# Shaping a nanobody interface against ribosomal silencing factor RsfS

The target is RsfS from Chloroflexota, possibly a single domain of it: MNQSLRDAAQDARLAVDLASEAIASDILLLDISTSSDFADYFVIMSASSVRQINSLSESIDKGLRDSGLTRHHKEGIASSGWVLLDFGDLIIHIFGIEQREHYNLESAWSQATEVIRLQ

The starting binder is a 126-residue nanobody: QVQLVESGGGPVEAGGSLRLSCAASGRGRRINQMAWFRQAPGKEREFLSVLNFITNTTSIADSVKGRFTMSRDPAKITVYLQMNGLKPEDTAVYYCAADTGLSLDFPEDEDEYDDWGQGTQVTVSS

Folding the sequences together gives this model.
């Protein structure tokens, strides 16, 4: 199946499952498609350590790649407490716990539709 | 190749206010940051403010903090620069710039921006 036939919502839900399996906390899937032109979905999660940020980044990247979705870009570094994985219509945000509160993307995108929230 | 169009410039009396607008078109997606710069006659281009679309946060240069405020239209890729308490020293051509790389940083160097508008003139009379 080529990239143009993919459903970004299914990719976003897979990312949530991968994050949950890798024991990320406070997993949030936002539909931002009505509030922004630059992506359709954010998947936001918290990690307890730099090591876990790296592990989550690798696990999600591999899981999505195995499903046929290739990452466009990666931004940030785990030691800063924030890593962004850009898959085009889907953007993954992996935060350290303190950085999750500091950047507060959920408030910045308060008009977006909350699709999934996992503790 | 993002097209940027500034508007709202013009003559204004000292102490007055203006609101500049910058509308982006062409790509429609993946604009991460938009910034305002200005260039007075005989001077180098000066950073004023930048808005990050991911975090919906702004950074503003110390030289205009308290007088200038940057904001955006939540429904479209348009940013504004509200300028209050204008002084003759604010006379310049005001430029809008855009960066399409994904980043949480606030780049202040003009070299960080790939796309620029044509500019709008602000003239503050004493």
């Amino acid at each position: 199946m080529n990239q143009s036939l993919r459903d970004a919502a299914q990719d976003a839900r897979l990312a949530v499952d991968l994050a949950s399996e890798a024991i990320a906390s406070d997993i949030l899937l936002l539909d931002i498609s009505t509030s922004s032109d630059f992506a359709d979905y954010f998947v936001i999660m918290s990690a307890s350590s730099v090591r876990q940020i790296n592990s989550l980044s690798e696990s999600i990247d591999k899981g999505l790649r195995d499903s046929g979705l290739t990452r466009h870009h990666k931004e940030g570094i785990a030691s800063s407490g924030w890593v962004l994985l850009d898959f085009g219509d889907l953007i993954i945000h992996i935060f350290g716990i303190e950085q999750r509160e500091h950047y507060n993307l959920e408030s910045a995108w308060s008009q977006a539709t909350e699709v999934i929230r996992l503790q | 190749q993002v097209q940027l169009v500034e508007s709202g410039g013009g003559p204004v009396e000292a102490g007055g206010s203006l609101r500049l607008s910058c509308a982006a078109s062409g790509r429609g997606r993946r604009i991460n940051q938009m910034a305002w710069f200005r260039q007075a006659p005989g001077k180098e281009r000066e950073f004023l403010s930048v808005l990050n679309f991911i975090t919906n946060t702004t950074s503003i240069a110390d030289s205009v903090k308290g007088r200038f405020t940057m904001s955006r239209d939540p429904a479209k890729i348009t940013v504004y620069l509200q300028m209050n308490g204008l002084k003759p020293e604010d006379t310049a051509v005001y430029y809008c710039a855009a960066d399409t790389g994904l980043s949480l940083d606030f780049p202040e160097d003009e070299d960080e921006y790939d796309d620029w508008g044509q500019g709008t003139q602000v003239t503050v009379s004493s």

The target site spans strand residues H73, E75, W82, L84, D86, I91, H93 and F95, helical residues Y103, L105, A108 and W109, and loop residues S35, F38 and G88. Numbering is sequential along each chain and follows no antibody scheme.

Every binding outcome, like every structure, is computed rather than measured. Each round applies its substitutions to the running best and is compared with it.

## Round 1: L102->N

Binder L102, in CDR3, rests against target D86. With asparagine there, predicted affinity decreases. The variant cannot be placed reliably, so a loss of nonpolar packing is only a possible cause.

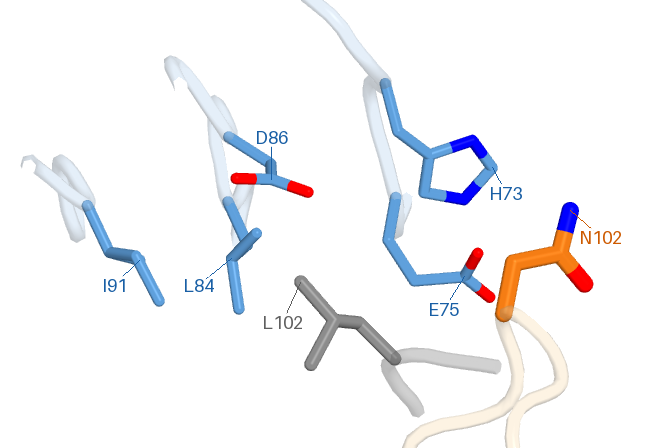
L102->N laid onto the earlier pose, with the old side chain gray, the new one orange, and target residues including L84 and D86 blue. The close-ups each come from a single predicted structure, whose polar contacts are dashed; the text follows the consensus of the predictions, so the two can differ.

## Round 2: R29->H

In CDR1, binder R29 lies against target D37. Histidine leaves predicted affinity about the same and is not kept. It only grazes D37, suggesting that this contact contributes little.

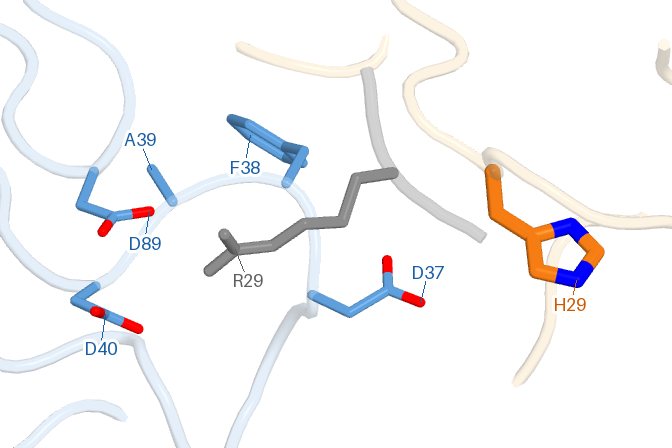
R29->H beside target D37, F38 and D40.

## Round 3: R30->Y

Binder R30, also in CDR1, forms a salt bridge with target D86. The calculation disfavors tyrosine. No dependable pose emerges, but a bulky neutral ring may suit this acidic spot poorly.

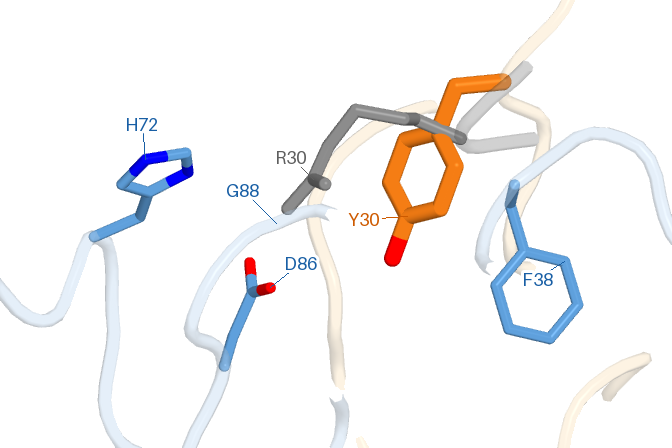
R30->Y near target F38, D86 and G88.

## Round 4: L102->F + S103->Y

In CDR3, binder L102 contacts target D86, while binder S103 brushes target E75. Predicted affinity decreases for the pair. Two aromatic rings might crowd the strands, although the pose is uncertain and neither substitution can be blamed alone.

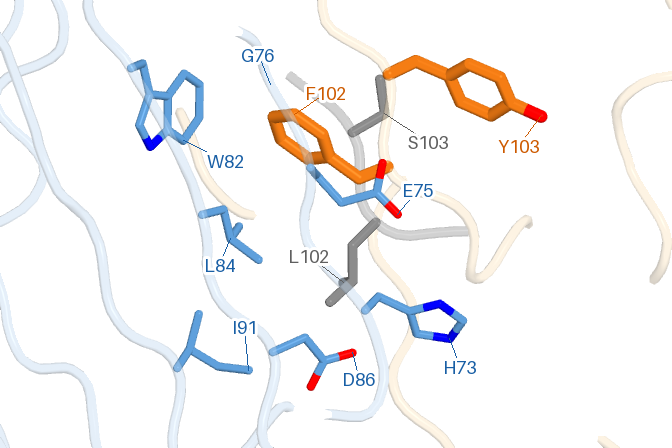
L102->F + S103->Y with target E75, W82, L84 and D86.

## Round 5: R30->G

Glycine removes the side chain through which binder R30 pairs with target D86. Predicted affinity is essentially unchanged, and the running best stands. Without a trustworthy pose, this tolerance is unexplained.

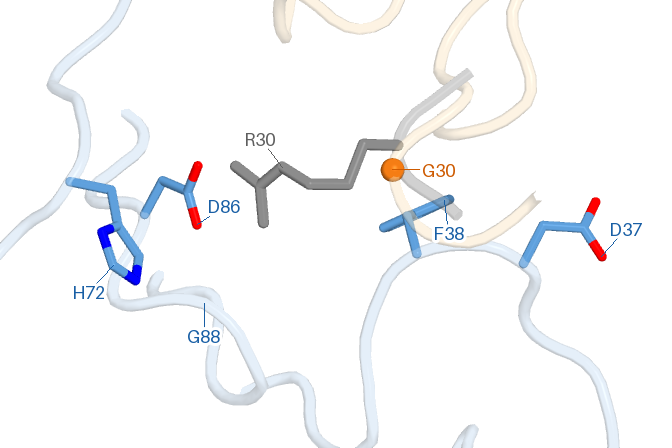
R30->G near target D37, F38 and D86.

## Round 6: F53->Y + L102->P

Binder F53, in CDR2, lightly touches target F38 and W109, and binder L102 meets target D86. The calculation rates the pair about level with the running best, and it is not adopted. The geometry is unresolved; proline may preserve some nonpolar contact, or the two effects may cancel.

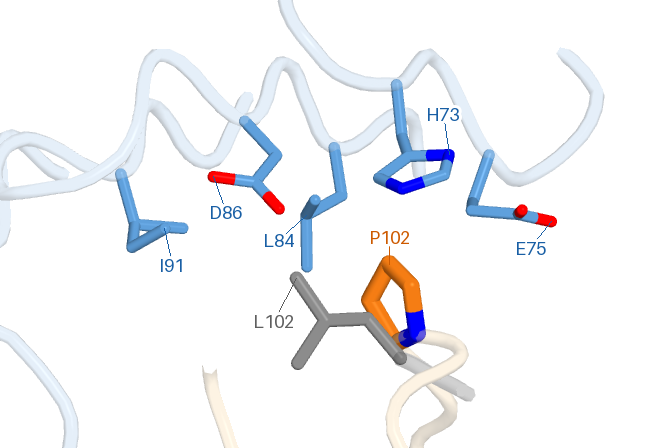
L102->P with target H73, E75, L84 and D86.

## Round 7: L104->R

Binder L104, in CDR3, sits against the rings of target W82 and Y103. Arginine is disfavored by the calculation. Its placement is uncertain, but this aromatic patch plausibly prefers leucine to a long, charged side chain.

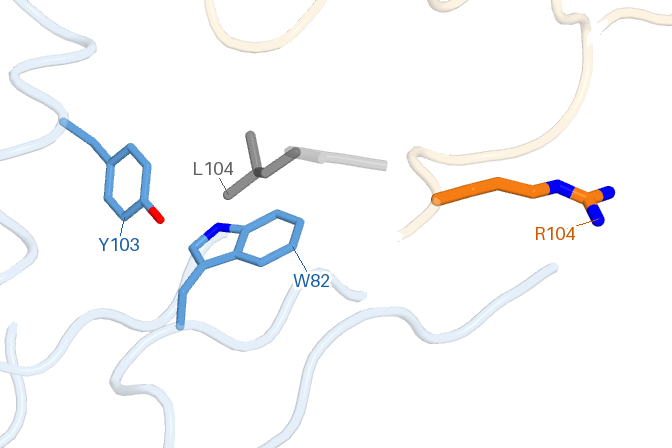
L104->R laid onto the earlier pose, beside target W82 and Y103.

## Round 8: R29->Y + R30->H

These CDR1 arginines engage target D37 and D86, respectively. When both are replaced, predicted affinity decreases, so the starting design remains the running best. Losing positive charge near two aspartates could be responsible, though no reliable pose supports the idea.

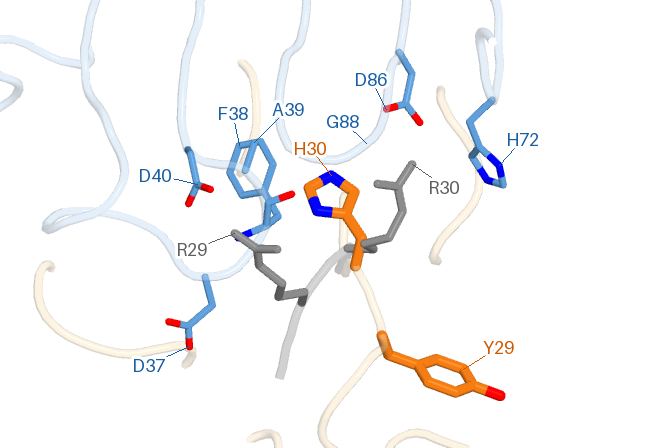
R29->Y + R30->H laid onto the earlier pose, near target D37, F38 and D86.

## Round 9: T55->V

Binder T55, in CDR2, makes only glancing contact with target Y103, L105 and A108. Predicted affinity increases sharply, and the variant becomes the running best. V55 settles against target L105, and binder N56 gains a hydrogen bond to the backbone of target A108. Exchanging a hydroxyl for a methyl may help seat the loop in this particular background.

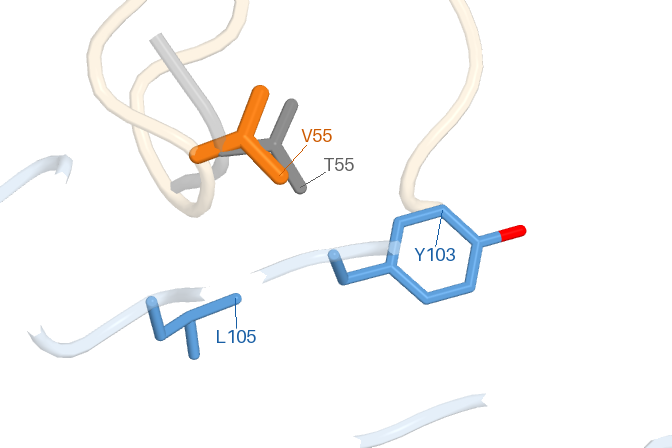
T55->V beside target Y103 and L105.

## Round 10: N56->M + L104->V

Binder N56, in CDR2, bonds to the target A108 backbone and touches W109; binder L104 now contacts target W82, F95 and Y103. The calculation disfavors the combination. M56 retains only packing against A108, V104 meets target E75, W82 and L84, and binder I54 and V55 also reach W82. These new contacts apparently fail to repay the lost hydrogen bond and aromatic contacts.

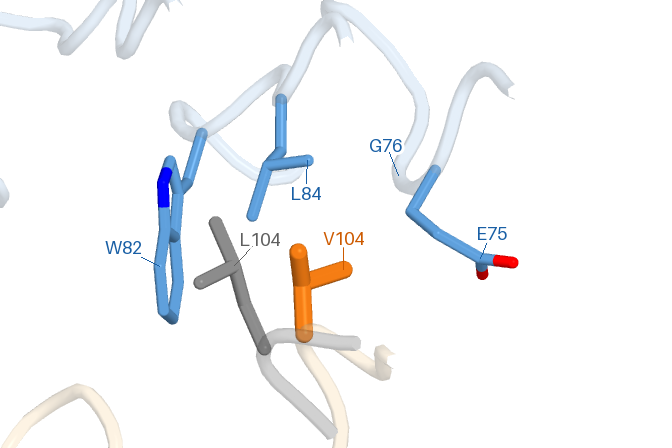
L104->V with the old binder laid onto the new pose, near target E75, W82 and L84.

## Round 11: R30->K + N56->D

Besides its salt bridge to target D86, binder R30 now leans on F38 and hydrogen-bonds to the F38 and G88 backbones. Binder N56 engages target A108 and W109. Predicted affinity decreases steeply, and no credible pose results. Lysine may be unable to reproduce arginine's hydrogen bonds, and an aspartate side chain cannot donate one to a backbone carbonyl; either could matter.

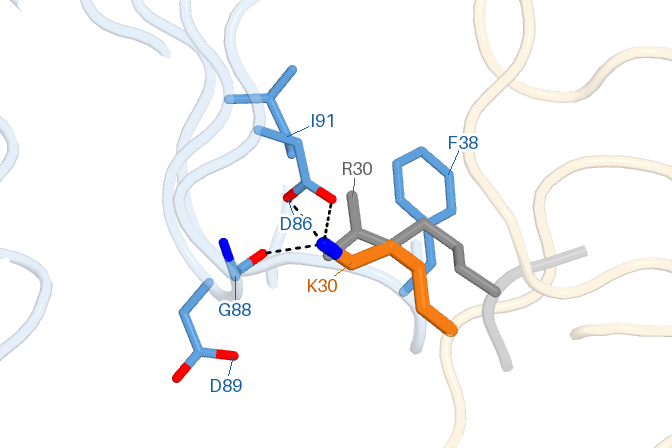
R30->K among target F38, D86 and G88.

## Round 12: R30->N

Here binder R30, with its links to target F38, D86 and G88, is replaced alone. Asparagine is strongly disfavored by the calculation. The pose is uncertain, but a short neutral side chain probably cannot sustain a network on which the running best now seems to depend.

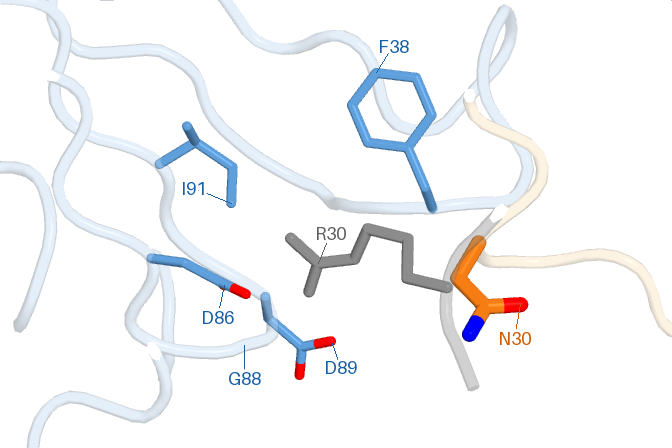
R30->N among target F38, D86 and G88.

## Round 13: I54->W + N56->F

Binder I54, in CDR2, touches target F38 and hydrogen-bonds through its backbone to W109, while binder N56 bonds to target A108. Predicted affinity decreases. The pose shifts as W54 spreads across target F38, F42, W82, L84, I91 and H93. F56 contacts A108 and W109 without the hydrogen bond, and binder L102 and L104 lose target F38 and F95, respectively. The added bulk seems to cost more than it gains.

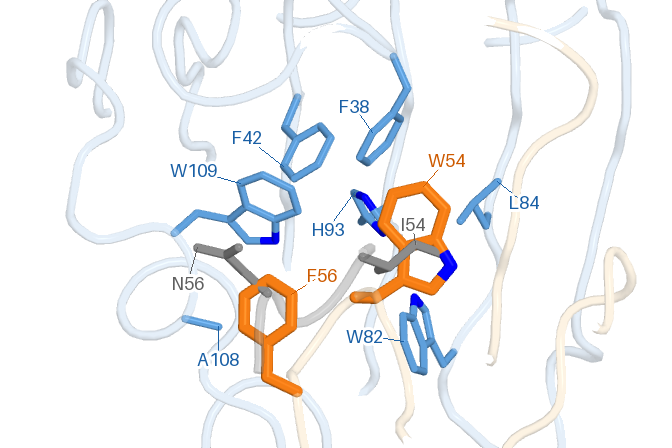
I54->W + N56->F with target F38, W82, A108 and W109.

## Round 14: P107->A

Binder P107, in CDR3, has no persistent contact with the target. Alanine is favored by the calculation and joins V55 in the running best. It makes no lasting contact either, but binder L102 trades target F38 for L84. The effect is presumably indirect, with the loop resettling once freed from proline's constraint.

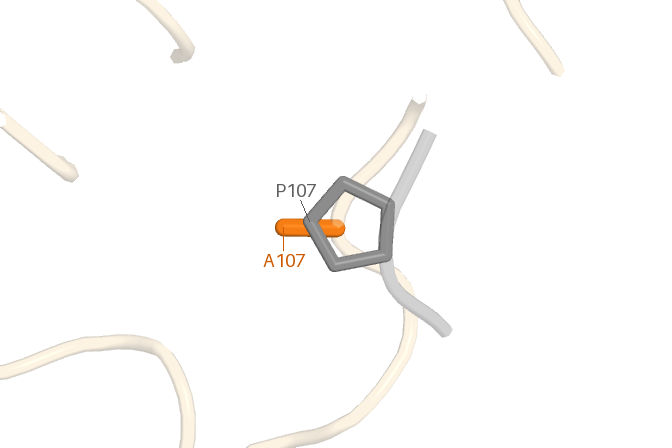
P107->A, with no target residue close enough to be drawn.

## Round 15: G101->I

Binder G101, another CDR3 residue, also lacks a stable target contact. Isoleucine brings a large decrease in predicted affinity. In a shifted pose, binder I101, L102 and S103 reach target H73, I91 and E75, respectively. Meanwhile binder N56 loses its A108 hydrogen bond and W109 contact, and binder R72 loses a hydrogen bond to the target S35 backbone. Glycine's small size or flexibility may be needed for the earlier arrangement.

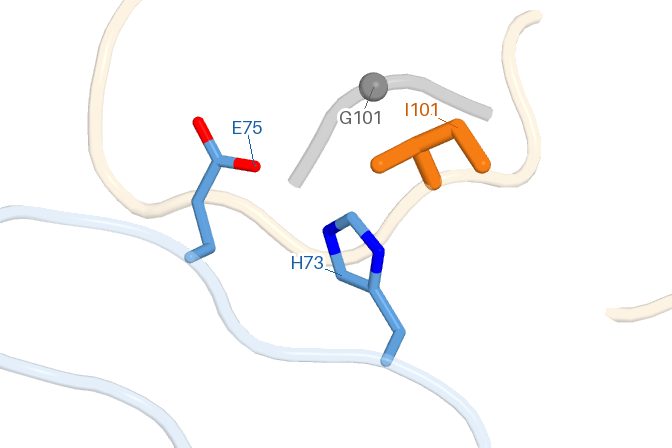
G101->I beside target H73 and E75.

## Round 16: I31->Y + N56->R

Binder I31, in CDR1, skims target F38; binder N56 contacts target A108 and W109 and bonds to the A108 backbone. Predicted affinity increases, and both substitutions are carried forward. Y31 remains peripheral, and R56 preserves the interactions of asparagine. Binder R72 loses its bond to target S35, and binder I77 its contact with target D37. The contacts do not explain the gain, and neither substitution can claim it alone.

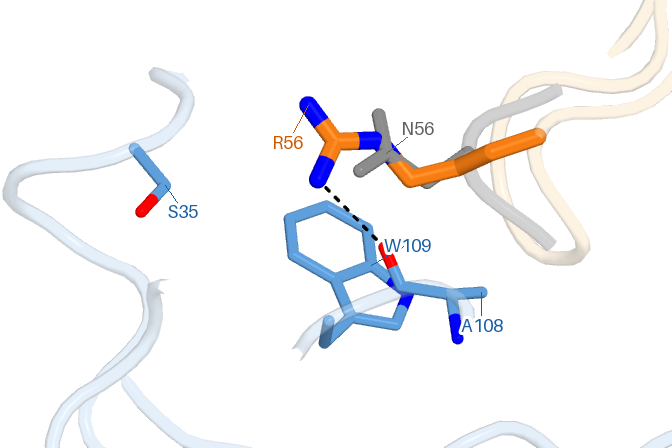
N56->R with target S35, A108 and W109.

## Round 17: R30->G

In the current running best, binder R30 contacts target F38, pairs with D86 and bonds to the G88 backbone. The calculation strongly disfavors glycine. G30 scarcely reaches F38, and although binder R29 takes over those interactions, binder L102 loses target E75. Recruiting the neighboring arginine may distort the fit. A substitution that is neutral in round 5 is thus costly in a more developed interface.

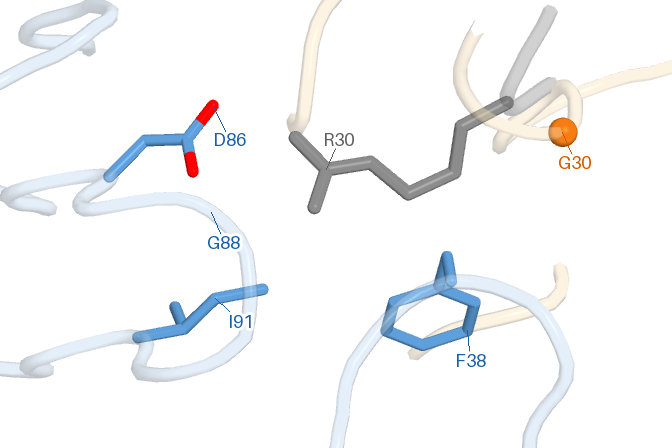
R30->G near target F38, D86, G88 and I91.

## Round 18: V55->T

Binder V55, which rests on target L105, reverts to threonine. Predicted affinity holds about steady, and valine is retained. Threonine now makes the same contact, so the intervening substitutions may hold the loop in a position that valine earlier helps it reach.

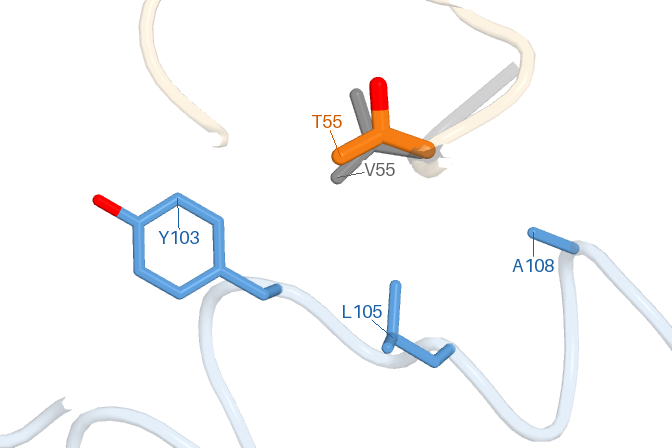
V55->T beside target Y103, L105 and A108.

## The design with I31->Y + T55->V + N56->R + P107->A

The best design overall comes from round 16, with a confidently modelled interface and a predicted affinity far above that of the start.

Its sequence is: QVQLVESGGGPVEAGGSLRLSCAASGRGRRYNQMAWFRQAPGKEREFLSVLNFIVRTTSIADSVKGRFTMSRDPAKITVYLQMNGLKPEDTAVYYCAADTGLSLDFAEDEDEYDDWGQGTQVTVSS

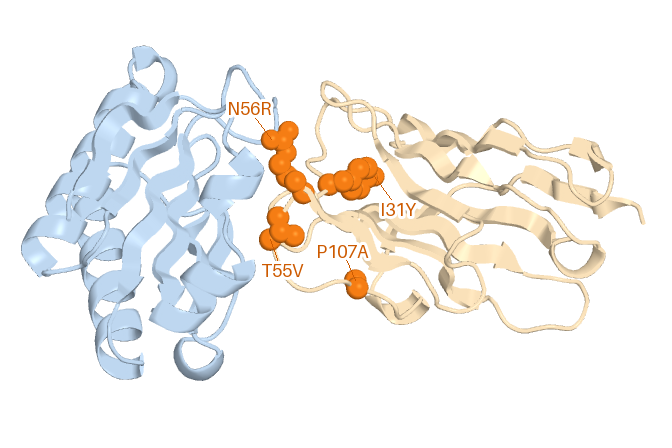
The whole final complex, with the target pale blue, the binder pale orange, and side chains that differ from the start as orange spheres.

## What RsfS wants from a binder

The predictions favor nonpolar packing combined with a few well-placed polar bonds. In CDR1, the main anchor is arginine at position 30, which reaches target D86, F38 and the G88 backbone together. Once that network is present, every variant that replaces it suffers a large predicted loss.

In CDR2, the calculation favors modestly sized side chains at positions 54 and 55. I54 contacts target F38 and L105 and bonds through its backbone to W109. Valine at 55 covers target L105, although threonine serves about as well in the final background. Position 56 appears to want a side chain that can hydrogen-bond to the target A108 backbone while lying against W109, as asparagine and arginine do, though it is never varied alone.

In CDR3, the favored design keeps leucine at 102, against target H73, E75, L84 and D86, and at 104, against target W82, F95 and Y103. Binder D105 adds packing and a hydrogen bond to target Y103, but no alternative is tested. Glycine at 101 and alanine at 107 are favored without steady contacts, probably through loop shape.

The predictions argue against asparagine at 102, arginine at 104, isoleucine at 101, and paired aromatics at 54 and 56 or at 102 and 103. Where extra bulk creates new contacts but shifts the pose and breaks established ones, predicted affinity decreases.